Engineer: What does the starting design look like against its target, an OmpR/PhoB-type domain-containing protein from Rhodopseudomonas?

Target: MSDVVSKAYHQATVAELHRQIATMQETIVDLRRKLVPQKPRFPNAWKLSAPQDRMLAALIDSAPIAVSHERLMIAACGRTGGDILPNTLTMHVSLLRRRLLTLGFGRVESHWNVGYFLSDATAGTIKLEAARALAVTREMAS

Starting antibody Fv: VH: EVQLVESGGGLVKPGGSLKLSCAASGFTVSNHYMSWVRQTPEKRLELVAHINPGSGDTYYPDTVKGRFTISRDNAKNTLYLQMSSLKSEDTAMYYCTRISSSSGSLDYWGQGTTLTVSS VL: DIVMTQSHKFMSTSVGDRVSITCKASQDISDELAWYQQRPGQSPKLLIYSASTRHTGVPDRFTGSGSGTDFTFTISSVQAEDLAVYYCQQSNMSSITFGGGTKLEIK

Predicted complex (target, then binder):
């Protein structure tokens, strides 16, 4: 029986697919940035900086699949891979983690050696709270 | 239930070679990041290799790169460290460890096996 | 490489005391830090990960705090069996490095 060998091959294939998905997602984000400036996606009341809003959006769109270190840096900086300093990404993730904690949300999780992600539960909660808060804001503005 | 058991340590002259083994039980080695961590006589800890789940991509710090090779035998659920061109600085207790993919912490450690490199 | 510094190589305390061990990273590592206990003759054992989360089965007298570059490990009431060397370890992104260790001696 070769179940152990089959599992190893499957996991290697899944890891490669995750890398390919991450690359394609980076291309899509980059093209959108070059064509039209993105509006803030989350409520102003959350006081997310522009990098934090972009990072959170990338994490939400990919959840629960990890966003690679490089792709998340591109989201944070709004550039096509121009900043390669690792401590810049860590600083942005640290600040986003602190903001999410203040807002009462779950933590941006690490996939060590790959990137960062939100669990389905955390991403779902953030989506619901954002939709509710934005709906209230539209009613008050009208 | 998770257990890691290292073996294969011993006394080797400078320039020699030695292969360490780590028998794992309670989990499937190829589903996890696995690593070797050594503890010097001065009690410093340092990572000397890790291997990715699935793909088997490997990593080595510059201090051992080109001299050490981490590998696994999935059928035997066993991790290996092949060491060559050994130096006195390689004298240490070598631990087999598992790396948590969620935190990068080392959640399981074996009891260790000792390598002594002495002329 | 990210250098992890534990400024005190040795600390003395008494049973029942509160003791804190510090660890400093050479750059921001967010909260990606772990603490290990190594009792004499034993292998290291994970106590805390992600700066403040206790590993399964770890007594609540062991706590961790900090983020960024400055981290603290605290034993709220030291027990005789807490005689050990304590190591911090960072796991930022793809990197793993350890502090030099702090040996806790019980008077």

Analyst: All structures and binding outcomes here are computed, not measured. Numbering runs sequentially along each chain. Heavy Tyr33, His50 and Ile99 and light Ile96 pack around Trp112 in a target loop. Light CDR-L3 also contacts target His69, Thr90 and Asn113, while light Asp31 and Glu32 in CDR-L1 form salt bridges with target Arg97.

Engineer: How does light Asn92→Asp/Ser95→Thr alter the interaction?

Analyst: The predicted interaction is enhanced, and this candidate becomes the baseline. In CDR-L3, Asp92 hydrogen-bonds to and packs against target Thr90, as asparagine does. Either residue at 95 only grazes target Trp112. The contacts don't explain the gain, and neither edit can be credited alone.

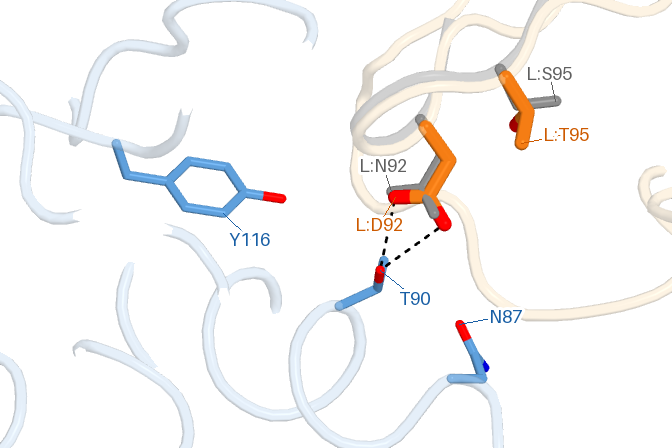
Light Asn92→Asp/Ser95→Thr near target Asn87, Thr90 and Tyr116, with old side chains gray, new ones orange and target residues blue. These views use one predicted model apiece and draw its polar contacts as dashes; the text follows the consensus of the predictions, so the two can differ.

Engineer: Is light Met93→Trp/Ser94→Thr better, worse or the same?

Analyst: Far worse, by prediction. Trp93 keeps methionine's packing on target His69 and Leu89 and reaches Met73, but loses a backbone hydrogen bond to Trp112. Thr94 loses serine's hydrogen bond to target Asn113. Extra packing may not repay those losses.

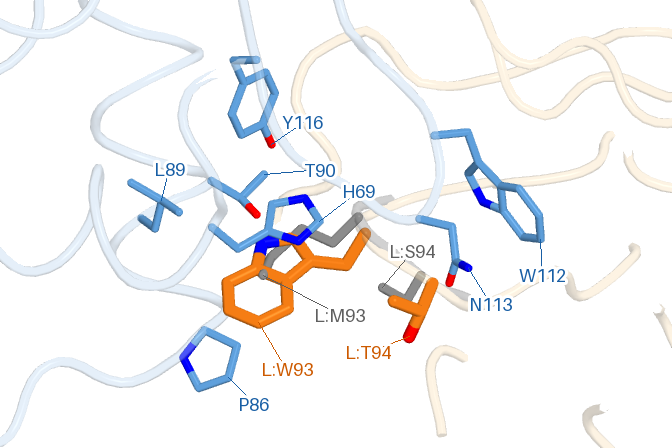
Light Met93→Trp/Ser94→Thr with target His69, Leu89, Trp112 and Asn113.

Engineer: Does light Asp92→Glu weaken the interaction?

Analyst: Yes, the prediction is much weaker. The charge, hydrogen bond and packing against target Thr90 all remain, so the contacts show no cause. Perhaps the extra methylene fits poorly.

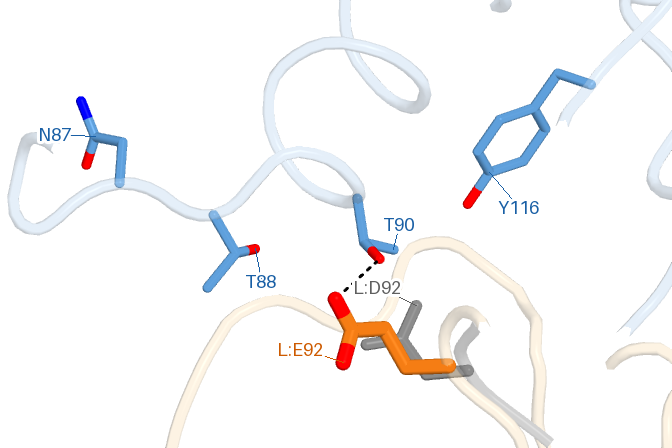
Light Asp92→Glu beside target Asn87, Thr88 and Thr90.

Engineer: What's the verdict on light Gln27→Leu/Asp92→Lys?

Analyst: Unfavourable, with far weaker predicted binding. In the baseline, Gln27 of CDR-L1 rests on target Asn87 and Asp92 bonds to target Thr90. The candidate has no reliable pose, so its contacts are unknown. Lysine reverses the charge and, like glutamate, adds length, but either edit could be responsible.

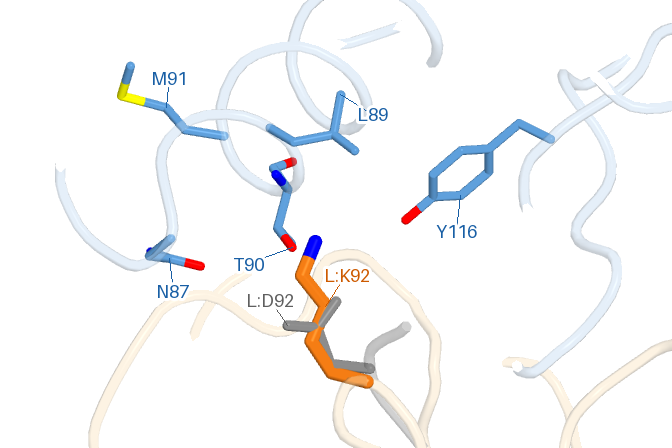
Light Asp92→Lys laid onto the baseline pose, near target Asn87, Thr90 and Met91.

Engineer: Does heavy Ser102→Lys/light Ser30→Arg reduce the hold on the target?

Analyst: Yes, the modelled hold drops sharply, and the placement is uncertain. Heavy Ser102, in CDR-H3, hardly reaches target Ser110, whereas light Ser30 packs on target Ser94 and hydrogen-bonds to Arg97. An arginine there might repel Arg97, though the lysine could also contribute.

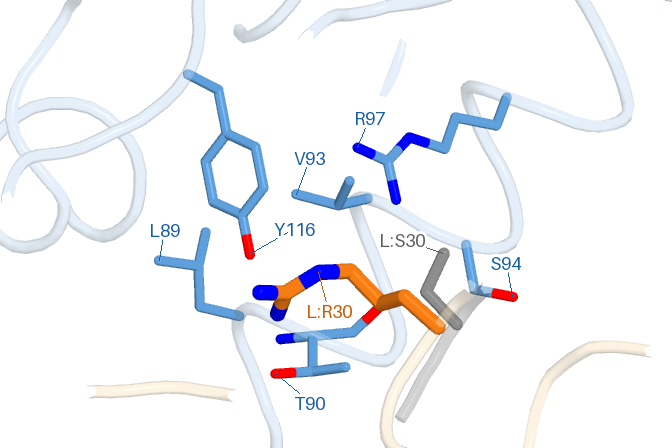
Light Ser30→Arg laid onto the baseline pose, near target Ser94 and Arg97.

Engineer: Describe the change in affinity from light Asp92→Gln/Ser94→Gln.

Analyst: Predicted affinity falls steeply. The glutamines lose the hydrogen bonds to target Thr90 and Asn113, and light Met93 between them loses its packing and its bond to target Trp112. Heavy Tyr33 and light Asp28 gain hydrogen bonds, apparently too little to compensate. Longer side chains may displace CDR-L3.

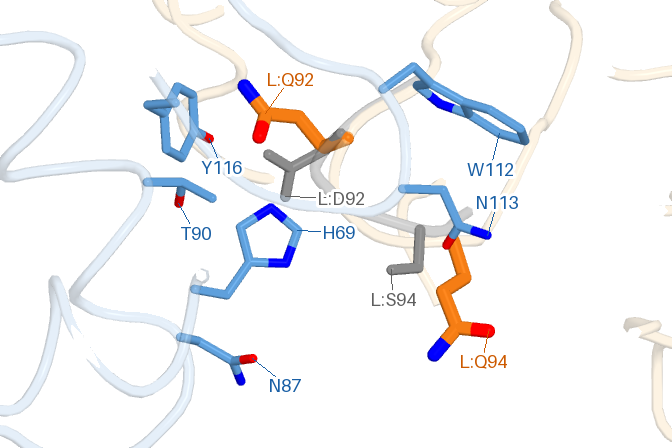
Light Asp92→Gln/Ser94→Gln with target His69, Thr90, Trp112 and Asn113.

Engineer: How does heavy Ser102→Gln alter the interaction?

Analyst: It leaves the predicted interaction about the same, so the baseline stays. Both residues merely brush target Ser110, which suggests this position contributes little.

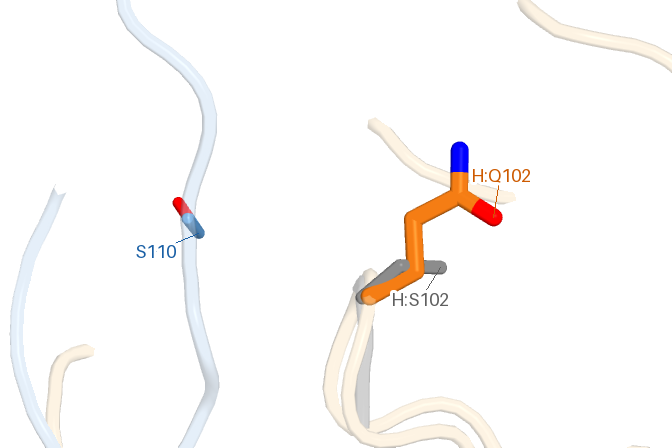
Heavy Ser102→Gln beside target Ser110.

Engineer: Is light Asp28→Phe better, worse or the same?

Analyst: Better, as modelled, making it the new baseline. Aspartate at this CDR-L1 position makes only glancing contact, while phenylalanine packs against target Asn87, Thr90, Met91 and Ser94. Heavy Tyr33 gains a hydrogen bond to the target Trp112 backbone. Light Ser30 loses its packing, and both it and light Glu32 lose their bonds to target Arg97. Covering the helix surface with a ring plausibly outweighs that.

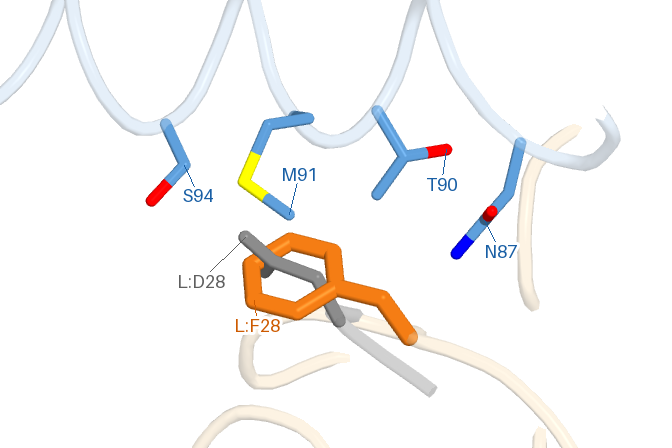
Light Asp28→Phe with target Asn87, Thr90, Met91 and Ser94.

Engineer: Does heavy Tyr33→Phe/Ser101→Arg weaken the interaction?

Analyst: Yes, it is predicted to. Phe33, in CDR-H1, still packs on target Trp112 and Asn113 but lacks the hydroxyl that bonds to the Trp112 backbone. Arg101, in CDR-H3, keeps its backbone bond to Trp112 and adds packing on target His111. The missing hydroxyl is a plausible cause, but it isn't isolated.

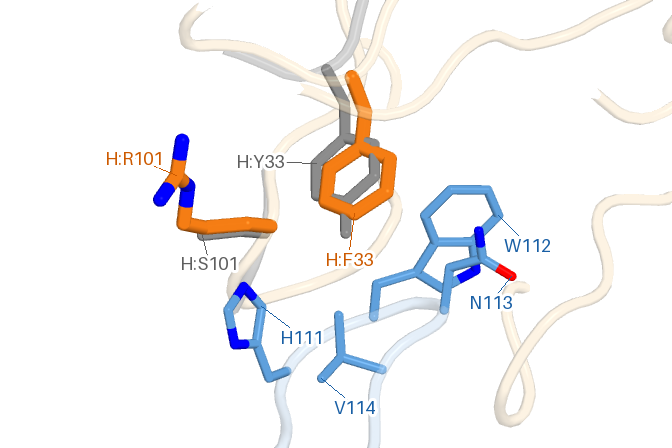
Heavy Tyr33→Phe/Ser101→Arg with target His111, Trp112 and Asn113.

Engineer: What's the verdict on heavy Gly104→Asp?

Analyst: Strongly unfavourable in the prediction, with no dependable pose. This CDR-H3 glycine lies just within reach of target Trp112. A charged side chain might crowd the tryptophan or distort the loop.

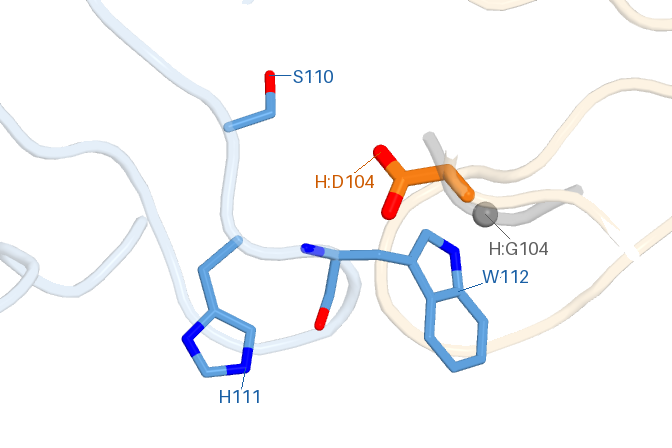
Heavy Gly104→Asp laid onto the baseline pose, near target Ser110, His111 and Trp112.

Engineer: Does light Met93→Tyr/Ser94→Asn reduce the hold?

Analyst: Yes, the expected hold is greatly reduced. Both positions keep their contacts with target His69, Leu89 and Asn113, but light Thr95 loses the backbone hydrogen bond it makes to target Trp112 in this baseline. The bulkier pair may shift the loop.

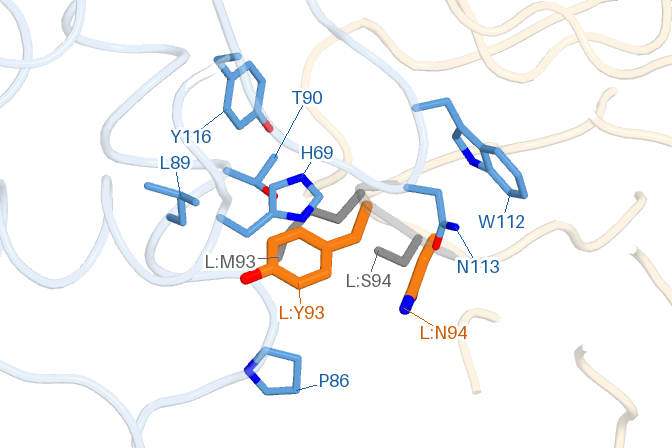
Light Met93→Tyr/Ser94→Asn with target His69, Leu89, Trp112 and Asn113.

Engineer: Describe the change in affinity from light Met93→Phe/Thr95→Ser.

Analyst: Predicted affinity falls a long way. Phe93 retains methionine's contacts and gains a backbone bond to target Trp112, while Ser95 loses one. That trade explains little. Flexible methionine may fit against target His69 and Leu89 better than any of these rings, although each ring comes with a second edit.

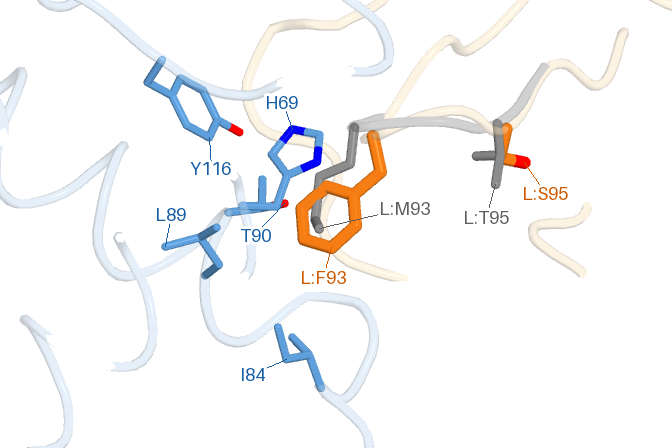
Light Met93→Phe/Thr95→Ser with target His69, Leu89 and Thr90.

Engineer: How does light Ser91→Leu alter the interaction?

Analyst: The modelled interaction is greatly diminished, and no trustworthy pose emerges. This CDR-L3 serine only skims target Trp112, but there may be no room for a branched side chain.

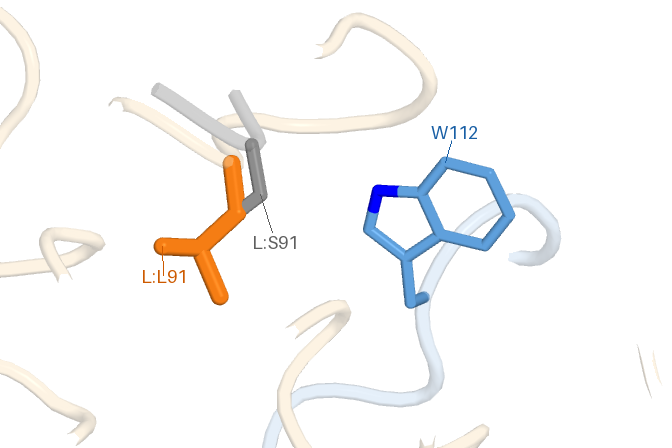
Light Ser91→Leu beside target Trp112.

Engineer: Is light Ser30→Asp/Glu32→Ala better, worse or the same?

Analyst: Better by prediction, and both edits carry forward. Ser30 has little contact in the baseline, whereas Asp30 packs on and hydrogen-bonds to target Ser94 and forms a salt bridge with Arg97. Ala32 gives up glutamate's hydrogen bond to target Ser110 and has no steady contact. Restoring a partner for Arg97 probably helps, though the edits aren't separated.

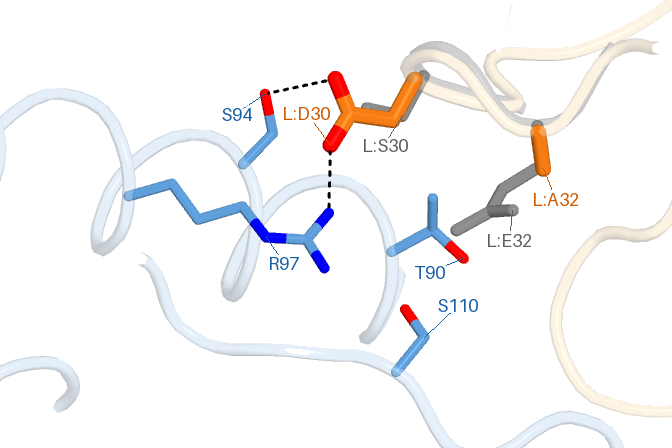
Light Ser30→Asp/Glu32→Ala with target Thr90, Ser94, Arg97 and Ser110.

Engineer: Which design is best overall?

Analyst: That last candidate, carrying light Asp28→Phe/Ser30→Asp/Glu32→Ala/Asn92→Asp/Ser95→Thr. It is predicted to bind far better than the start, with a confidently modelled interface.

Final design: VH: EVQLVESGGGLVKPGGSLKLSCAASGFTVSNHYMSWVRQTPEKRLELVAHINPGSGDTYYPDTVKGRFTISRDNAKNTLYLQMSSLKSEDTAMYYCTRISSSSGSLDYWGQGTTLTVSS VL: DIVMTQSHKFMSTSVGDRVSITCKASQFIDDALAWYQQRPGQSPKLLIYSASTRHTGVPDRFTGSGSGTDFTFTISSVQAEDLAVYYCQQSDMSTITFGGGTKLEIK

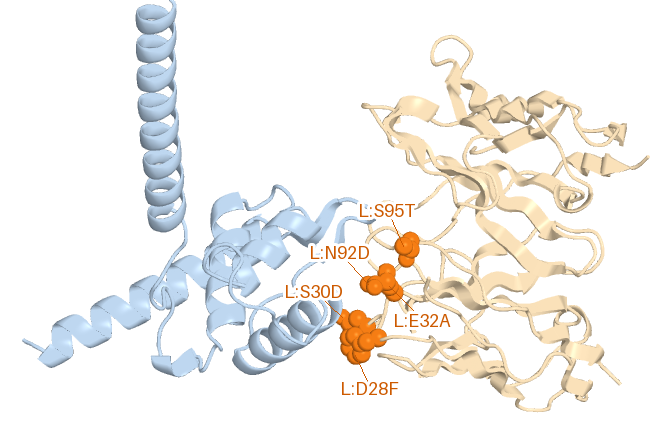
The final complex, with the target pale blue, the binder pale orange and side chains that differ from the start as orange spheres.

Engineer: What does this target want from a binder?

Analyst: The predictions favour enclosing target Trp112 with heavy Tyr33, His50 and Ile99 and light Ile96, with hydrogen bonds from heavy Tyr33 and the backbones of heavy Ser101 and light Thr95. Along the target helix, they favour an aromatic ring at light 28 and a short acid at light 30 facing Arg97, while light Asp31 pairs with target Arg107. CDR-L3 does best with short Asp92 against target Thr90, flexible Met93 against His69 and Leu89, and small Ser94 against Asn113.

They argue against enlarging light Ser91 or Asp92, or putting aspartate at heavy 104. On evidence from paired edits only, they also discourage rings at light 93, larger residues at light 94, positive charge at light 30 and removing the hydroxyl of heavy Tyr33.